# A nanobody against ribosome hibernation promoting factor

The target, ribosome hibernation promoting factor: MKVTIQSIHFTAADRLKSYIQKKCDKLDQFFDRIIEGTVVLKVQQEVKNANKHVEIKLMVPGDLLIAKEEAKTFEAAVDLATDKLKLQLKKYKEKIRSREAI

The starting nanobody, numbered sequentially along its chain: QVQLQESGGGLVQPGGSLRLSCAASGSISSINVMGWYRQAPGKQRELVAAITSRGITMYADSVKGRFTISRDNAKNTVYLQMNSLKPEDTAVYYCTAGDRRTLVLYWGQGTQVTVSS

Here is the predicted structure of the unmutated complex.
Amino acid sequence: MKVTIQSIHFTAADRLKSYIQKKCDKLDQFFDRIIEGTVVLKVQQEVKNANKHVEIKLMVPGDLLIAKEEAKTFEAAVDLATDKLKLQLKKYKEKIRSREAI
Amino acid sequence: QVQLQESGGGLVQPGGSLRLSCAASGSISSINVMGWYRQAPGKQRELVAAITSRGITMYADSVKGRFTISRDNAKNTVYLQMNSLKPEDTAVYYCTAGDRRTLVLYWGQGTQVTVSS
């Protein structure tokens, strides 16, 4: 899927951008009508531990899905956020299957 | 069937403002996400902004801080306030509406926005 990555007050390394893209691309396995996503990366200066903040929004035809997570690394926060989105996407897939049965 | 009626496009000078409106009618009880895409000549269509009935928003990076999406749920109408317009914002702007039950995405016919001195 197309993913736009924004880092707040820092420059994200290419390895991190590639990791984020790879993790988001795996979400297409759970729902094949994801239109696009946005990822916002922020370091929370007032938090000493687990201060890497990630927000992921996914546009699907009927909704905007959102997950927010914090962790010690951006990669860990991305993992947590994509896990939450996977659950939301599975719910959408089940809704489609239920409507097709009618 | 959902019909989308766009208005508010036109010609404006750089630094100017426009407000786009789009009203949805027809079978709209499950319309949740509404938004705007744009397409400049020779370029791919791109998301500008989207908003859900609960107020969750998404913006393209290129318009953050200059454009504001809002909606009136009672009127099933979405608005795009475009401030500090640049020549790069010149495009056809398409309204969209997504049905949460059917997952169908509806498209308006488009309204031209031209930013030129």
């Amino acid at each position: 899927m197309k993913v736009t990555i924004q880092s707040i007050h820092f420059t994200a390394a290419d390895r991190l951008k590639s990791y984020i893209q790879k993790k988001c691309d795996k979400l297409d396995q759970f729902f094949d009508r994801i239109i696009e996503g946005t990822v916002v990366l922020k370091v929370q200066q007032e938090v000493k531990n687990a201060n890497k903040h990630v927000e992921i929004k996914l546009m699907v035809p009927g909704d905007l899905l959102i997950a927010k997570e914090e962790a010690k690394t951006f990669e860990a926060a991305v993992d947590l956020a994509t896990d939450k989105l996977k659950l939301q996407l599975k719910k959408y897939k089940e809704k489609i299957r239920s409507r097709e049965a009618i | 069937q959902v019909q989308l009626q766009e208005s508010g496009g036109g010609l404006v000078q750089p630094g100017g403002s426009l407000r786009l409106s789009c009203a949805a009618s027809g079978s709209i009880s499950s319309i949740n996400v509404m938004g705007w895409y744009r397409q400049a000549p020779g370029k791919q269509r791109e998301l500008v902004a989207a908003i859900t009935s609960r107020g969750i928003t998404m913006y393209a990076d290129s318009v953050k801080g200059r454009f504001t999406i809002s909606r009136d749920n009672a009127k099933n109408t979405v608005y795009l306030q475009m401030n500090s317009l640049k020549p790069e914002d010149t495009a056809v702007y398409y309204c969209t509406a997504g049905d949460r039950r059917t997952l169908v995405l509806y498209w308006g016919q488009g309204t031209q926005v031209t930013v030129s001195s």

Every structure and effect described here was computed, and none was measured.

## The CDR loops against the target's strands

Consider I56→W, in CDR2, which tended to worsen predicted binding relative to the starting design, our first parent. The isoleucine had rested against target L64, whereas the tryptophan lay on target I66. In CDR3, binder R101 lost its backbone hydrogen bond to target R99, and binder R100 came near the similarly charged target K95. The indole was probably too bulky for the spot beside L64.

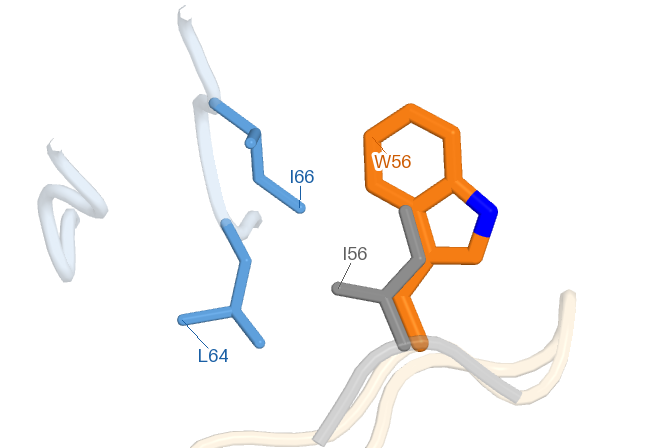
I56→W with target L64 and I66, showing the old side chain in gray, the new one in orange and target residues in blue. In every panel, a dashed line is a polar contact in that particular model; some don't hold up in repeat predictions, and the text doesn't count them.

After G98→R, in CDR3, the binder was predicted to hold the target far more loosely than the parent did. The glycine had just grazed the target loop at P61 and G62. The mutant could not be placed reliably, so it offered no contacts to read, but I suspect there was no room for a long, charged side chain so close to that loop.

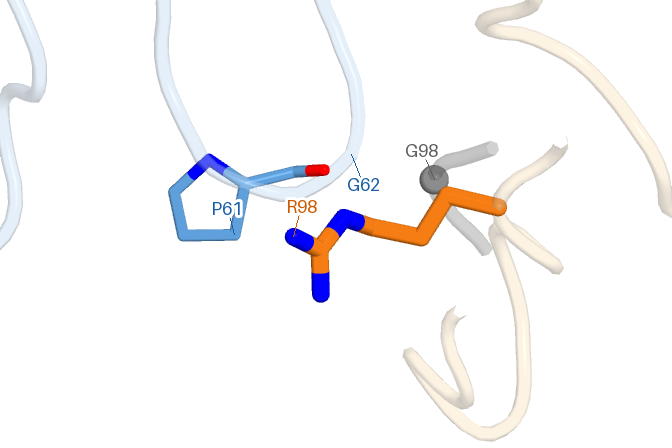
G98→R with target P61 and G62.

L105→I, further along CDR3, made predicted binding stronger. Leucine had only skimmed target I35 and P61, while isoleucine settled against the proline. Binder M58 also shifted its packing from target E36 to K57. Isoleucine branches closer to the backbone, which may have put its hydrophobic bulk where the proline ring could meet it. This mutant became the parent.

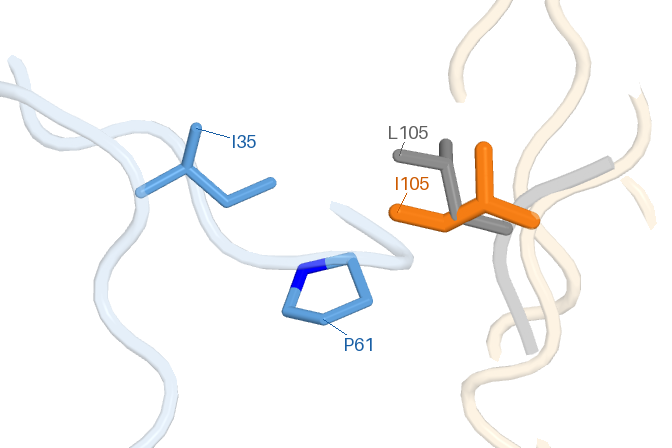
L105→I with target I35 and P61.

For M58→K, in CDR2, computed binding was lower. Methionine had spread across target G37, T38, K57, M59 and L64. Lysine formed a salt bridge with target E36 and a hydrogen bond to T38, and still lay against G37 and L64, but it let go of K57 and M59. The polar bonds apparently did not repay the lost packing and the cost of stripping water from a charge.

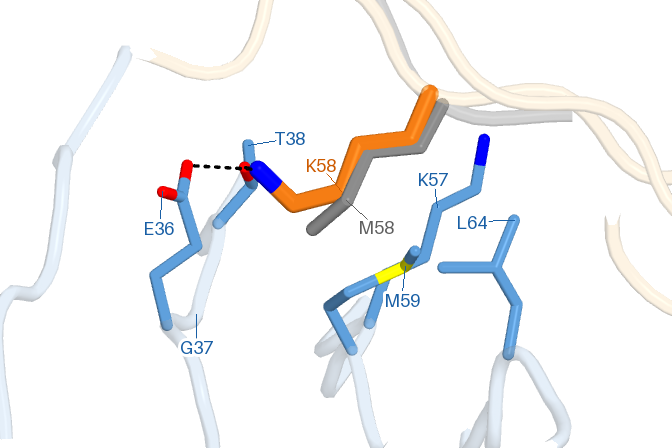
M58→K with target E36, G37, T38, K57, M59 and L64.

Consider N32→F, in CDR1, which tended to weaken binding in the model. The asparagine had hydrogen-bonded to the backbone of target G62 and to D63. Phenylalanine simply leaned on D63, offering a nonpolar ring to an acidic residue. Binder R100 gained a salt bridge with that aspartate, but this seemed too little to replace the amide's bonds.

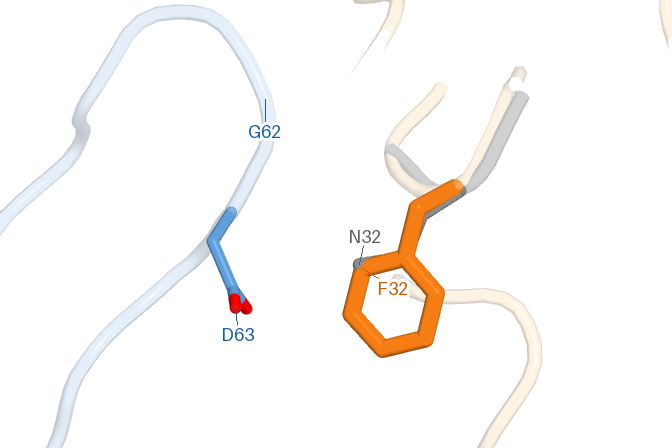
N32→F with target G62 and D63.

After T57→Q, in CDR2, the binder was expected to hold on about as tightly as the parent. Binder residue 57 hydrogen-bonded to target K57 through its backbone, and glutamine preserved that bond. Binder M58 moved from target K57 to E36, and binder R100 approached target K95, with no evident net effect. The parent kept its threonine.

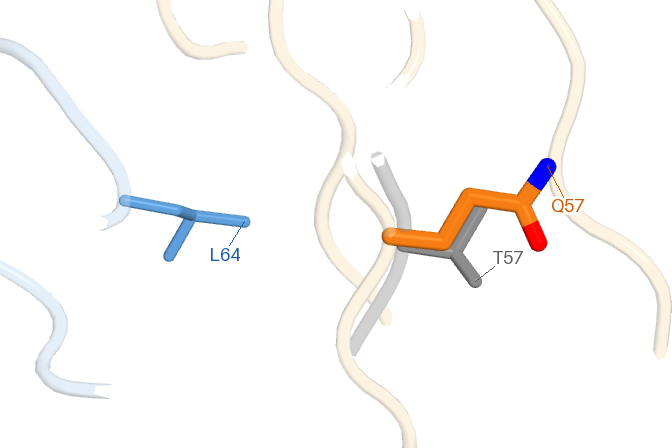
T57→Q with target L64.

T57→S made predicted binding no different. The backbone bond to target K57 again survived, and no other contact changed. Since a longer and a smaller side chain both served as well as threonine, this position probably contributed mainly through its main chain. Serine was not adopted.

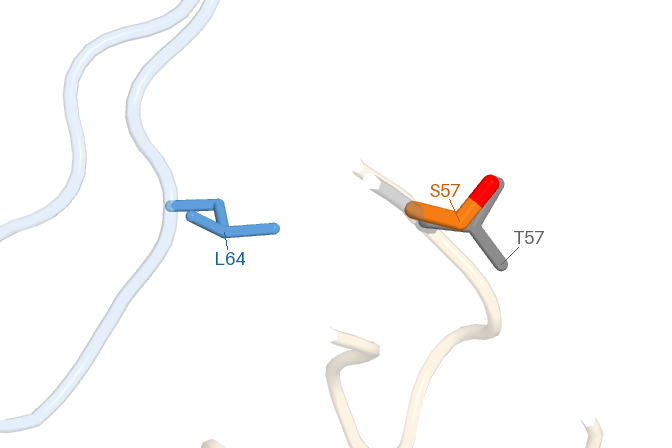
T57→S with target L64.

## Around the target's P61–G62 loop and helix

For V33→S, in CDR1, modelled binding was steady. Valine had sat against target G62 and D63. Serine kept the G62 contact and added a hydrogen bond between the backbones, while binder T52 took up packing against D63. These gains may have roughly offset the loss of valine's nonpolar surface, and the parent stayed as it was.

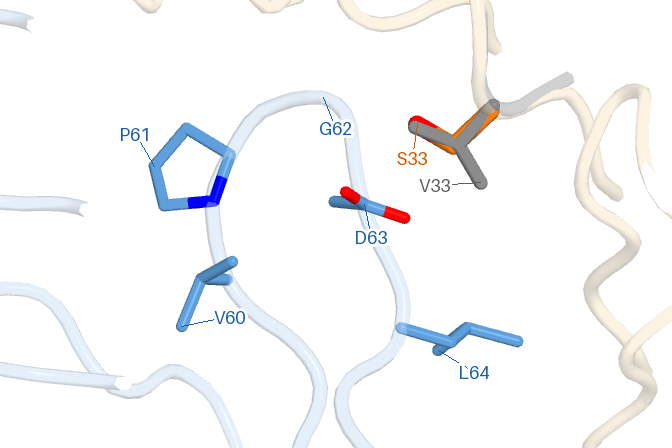
V33→S with target V60, P61, G62, D63 and L64.

Consider R101→L, in CDR3, which tended to leave predicted binding alone. The binder's arginine had lain alongside target R99, and leucine did the same. A plain hydrocarbon side chain could apparently supply that contact, suggesting that the charge counted for little either way. The mutation was not carried forward.

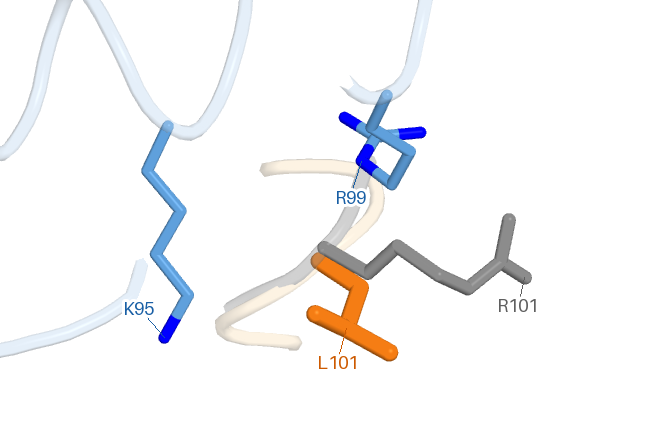
R101→L with target K95 and R99.

After D99→S, in CDR3, the binder was predicted to grip the target more tightly than the parent did. Aspartate had only brushed target P61 and G62, and serine was just as glancing, though it also reached Y92. The clearer changes lay elsewhere: binder R100 formed a salt bridge with target D63, framework Y37 met target M59, and binder L103 left target Y92. Removing a negative neighbor may have freed R100 to pair with the target, or eased the loop's approach to the acidic D63. This mutant, which retained I105, became the parent.

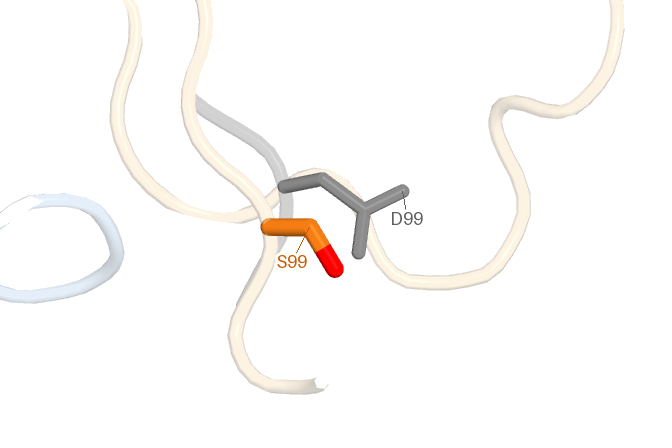
D99→S, with no target residue near enough to be drawn.

N32→S made computed binding much weaker. Serine still hydrogen-bonded to the backbone of target G62 and nestled against it, but the bond to D63 was gone. So were binder R100's salt bridge with D63 and binder I105's contact with target P61, while binder Y37 swung from target M59 to E36. Serine was probably too short to span G62 and D63 as asparagine had, and the disturbance seemed to spread.

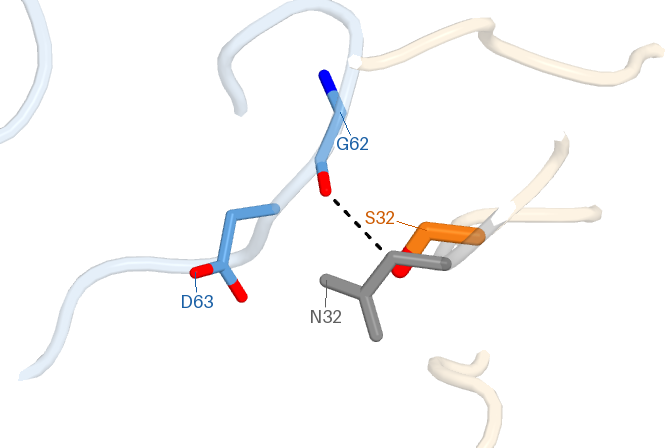
N32→S with target G62 and D63.

For S99→P, predicted binding was far lower. The binder's serine had made only marginal contact with target P61, G62 and Y92, and no trustworthy arrangement of the complex emerged for proline, so contacts could not explain the drop. Unlike serine or aspartate, proline locks the backbone and lacks an amide hydrogen, which may have distorted CDR3.

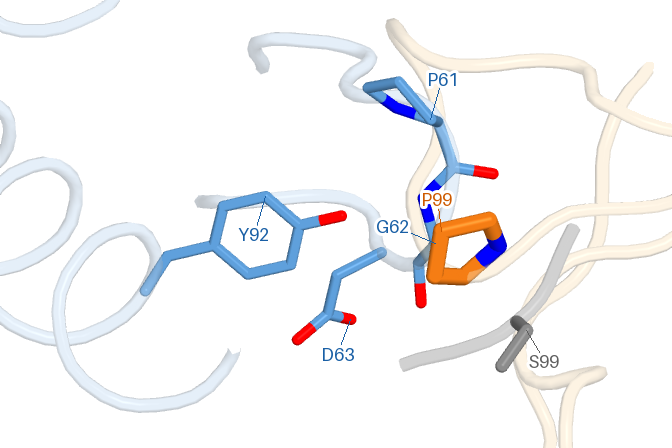
S99→P laid onto the parent's pose, with target P61, G62, D63 and Y92.

Consider I105→L, a return to the starting residue, which tended to worsen modelled binding. The close contact with target P61 gave way to leucine's faint touch on I35 and P61, and binder Y37 came off target M59. Isoleucine had now been preferred with either aspartate or serine at binder position 99, supporting the idea that its shape suited the proline.

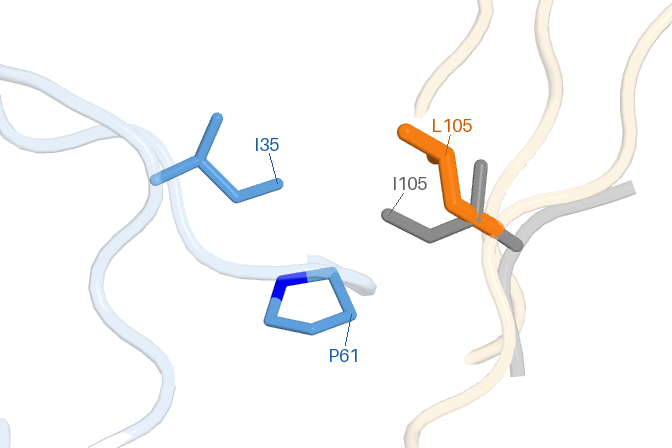
I105→L with target I35 and P61.

After R100→L, in CDR3, the binder was expected to hold the target about as firmly as the parent. Arginine had formed a salt bridge with target D63 but also sat near the positive target K95. Leucine gave up attraction and repulsion together, resting against D63 and making a backbone hydrogen bond to target R99. The trade appeared even, which also cautioned against crediting the salt bridge alone for the gain from D99→S. Arginine stayed.

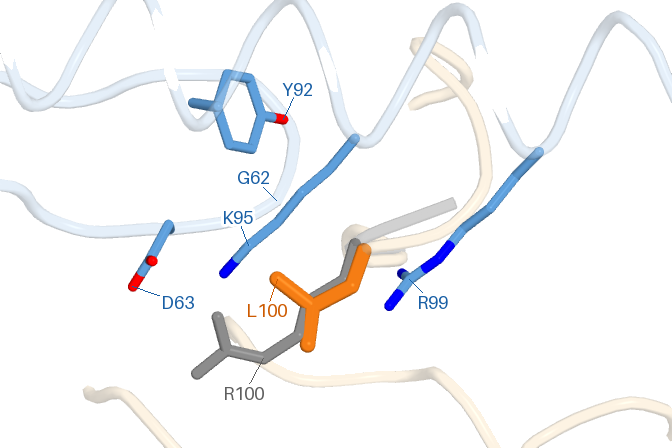
R100→L with target G62, D63, Y92, K95 and R99.

## The D63–L64 patch and the CDR3 edge

T52→S, in CDR2, made predicted binding weaker. Both residues touched target L64, so the local contacts did not explain the difference. Elsewhere, binder R54 gained a salt bridge with target D63, binder L103 moved from target F31 to P61 and Y92, and binder Y37 lost target M59. Threonine's methyl group may have given a snugger fit against L64 and helped set the binder's position.

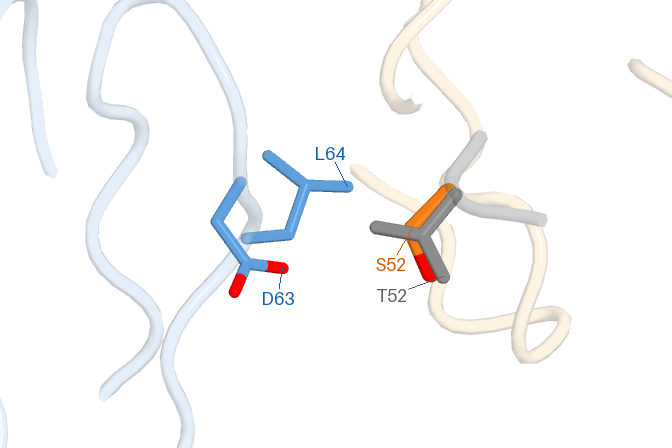
T52→S with target D63 and L64.

For R101→Y, computed binding was steady. The binder's arginine had lain against target R99 despite their like charges, whereas tyrosine lay against target K95. Relieving the repulsion brought no net benefit, and the parent was unchanged. With arginine, leucine and tyrosine all faring alike, this looked like a permissive edge of the interface.

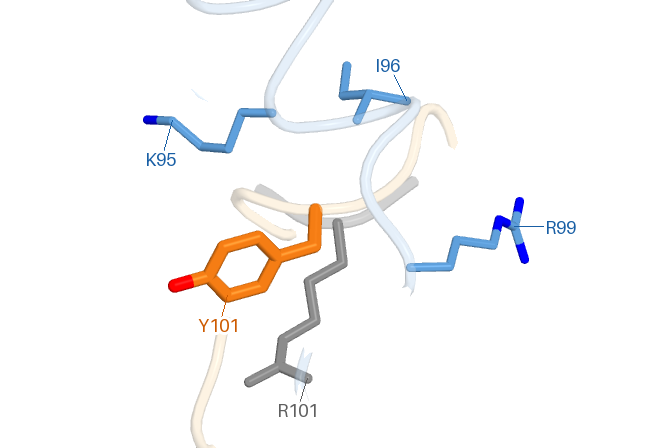
R101→Y with target K95, I96 and R99.

Consider N32→D, which tended to worsen predicted binding sharply. Aspartate has nearly the shape of asparagine, but its side chain cannot donate hydrogen bonds. The bonds to target G62 and D63 disappeared, and a negative charge now faced D63. A new salt bridge from binder R54 to D63 did not rescue the mutant. Together with phenylalanine and serine, this pointed to a need for a donor with asparagine's reach.

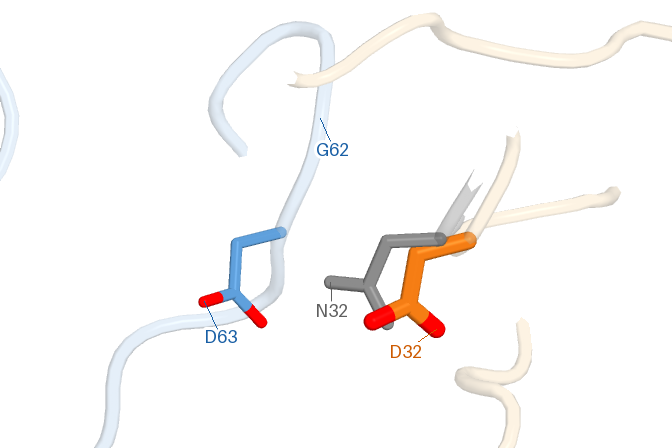
N32→D with target G62 and D63.

After V33→L, the binder was predicted to hold on more tightly than the parent. Leucine kept valine's contacts with target G62 and D63 and extended to M59 and L64. Binder Y37 lost its contact with M59, and binder R100 its salt bridge with D63, but covering the hydrophobic patch presumably outweighed those losses. Neither valine nor serine had reached that far. This mutant became the parent, keeping S99 and I105.

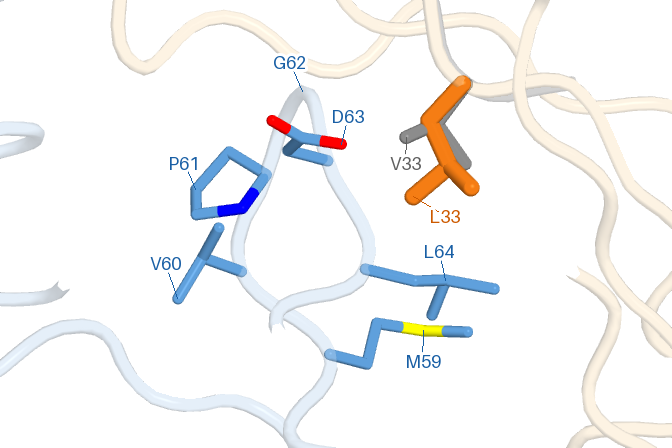
V33→L with target M59, V60, P61, G62, D63 and L64.

T102→S, in CDR3, made modelled binding no different. Threonine and serine each only skirted Y92 and I96 on the target's helix, so the missing methyl group had probably buried very little. The parent kept its threonine.

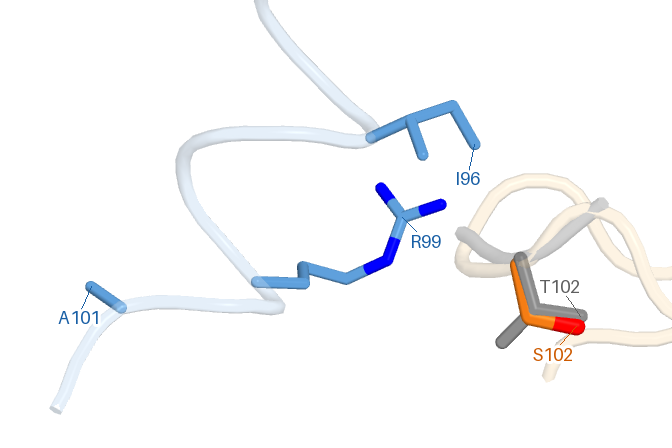
T102→S with target I96, R99 and A101.

## The whole interface

The best design carried V33→L + D99→S + L105→I. It was predicted to bind far better than the starting nanobody, and its interface was modelled with confidence.

Its sequence: QVQLQESGGGLVQPGGSLRLSCAASGSISSINLMGWYRQAPGKQRELVAAITSRGITMYADSVKGRFTISRDNAKNTVYLQMNSLKPEDTAVYYCTAGSRRTLVIYWGQGTQVTVSS

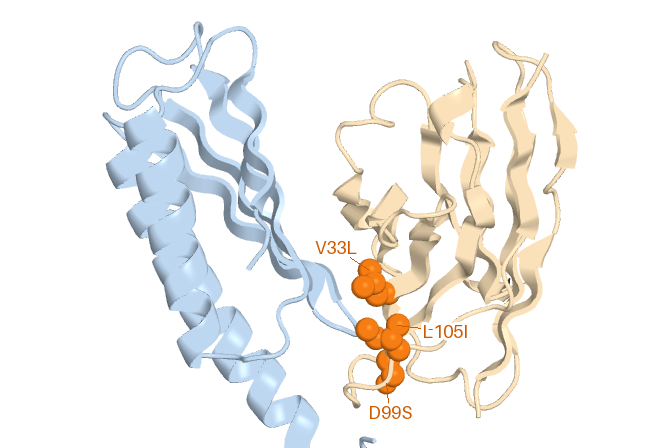
The whole final complex, with the target in pale blue, the binder in pale orange and the side chains that differ from the start as orange spheres.

Against this target, the predictions favored nonpolar cover over the strand residues M59 and L64. Binder L33 and M58 reached both, T52 and I56 lay against L64, and framework L47 met M59 and E36. Medium-sized hydrophobic side chains suited positions 33, 56 and 58, and threonine was preferred to serine at 52. In CDR3, the β-branched I105 fitted target P61. Binder L103 lay against target F31, R33 and I96, and framework K64 hydrogen-bonded to target Q6, although these, like L47, were never varied.

At the target's P61–D63 turn, the predictions favored precise polar chemistry and little bulk: asparagine at binder position 32 to bond with G62 and D63, glycine at 98, and a small, neutral serine at 99. Binder positions 57, 100, 101 and 102 tolerated the replacements tried without benefiting from them.

The largest predicted losses came from serine or aspartate at binder position 32, arginine at 98 and proline at 99. Aromatic rings at 32 or 56 and lysine at 58 were also disfavored. Several losing mutants gained a salt bridge, so the predictions argued against giving up close packing or the hydrogen bonds of N32 to obtain one.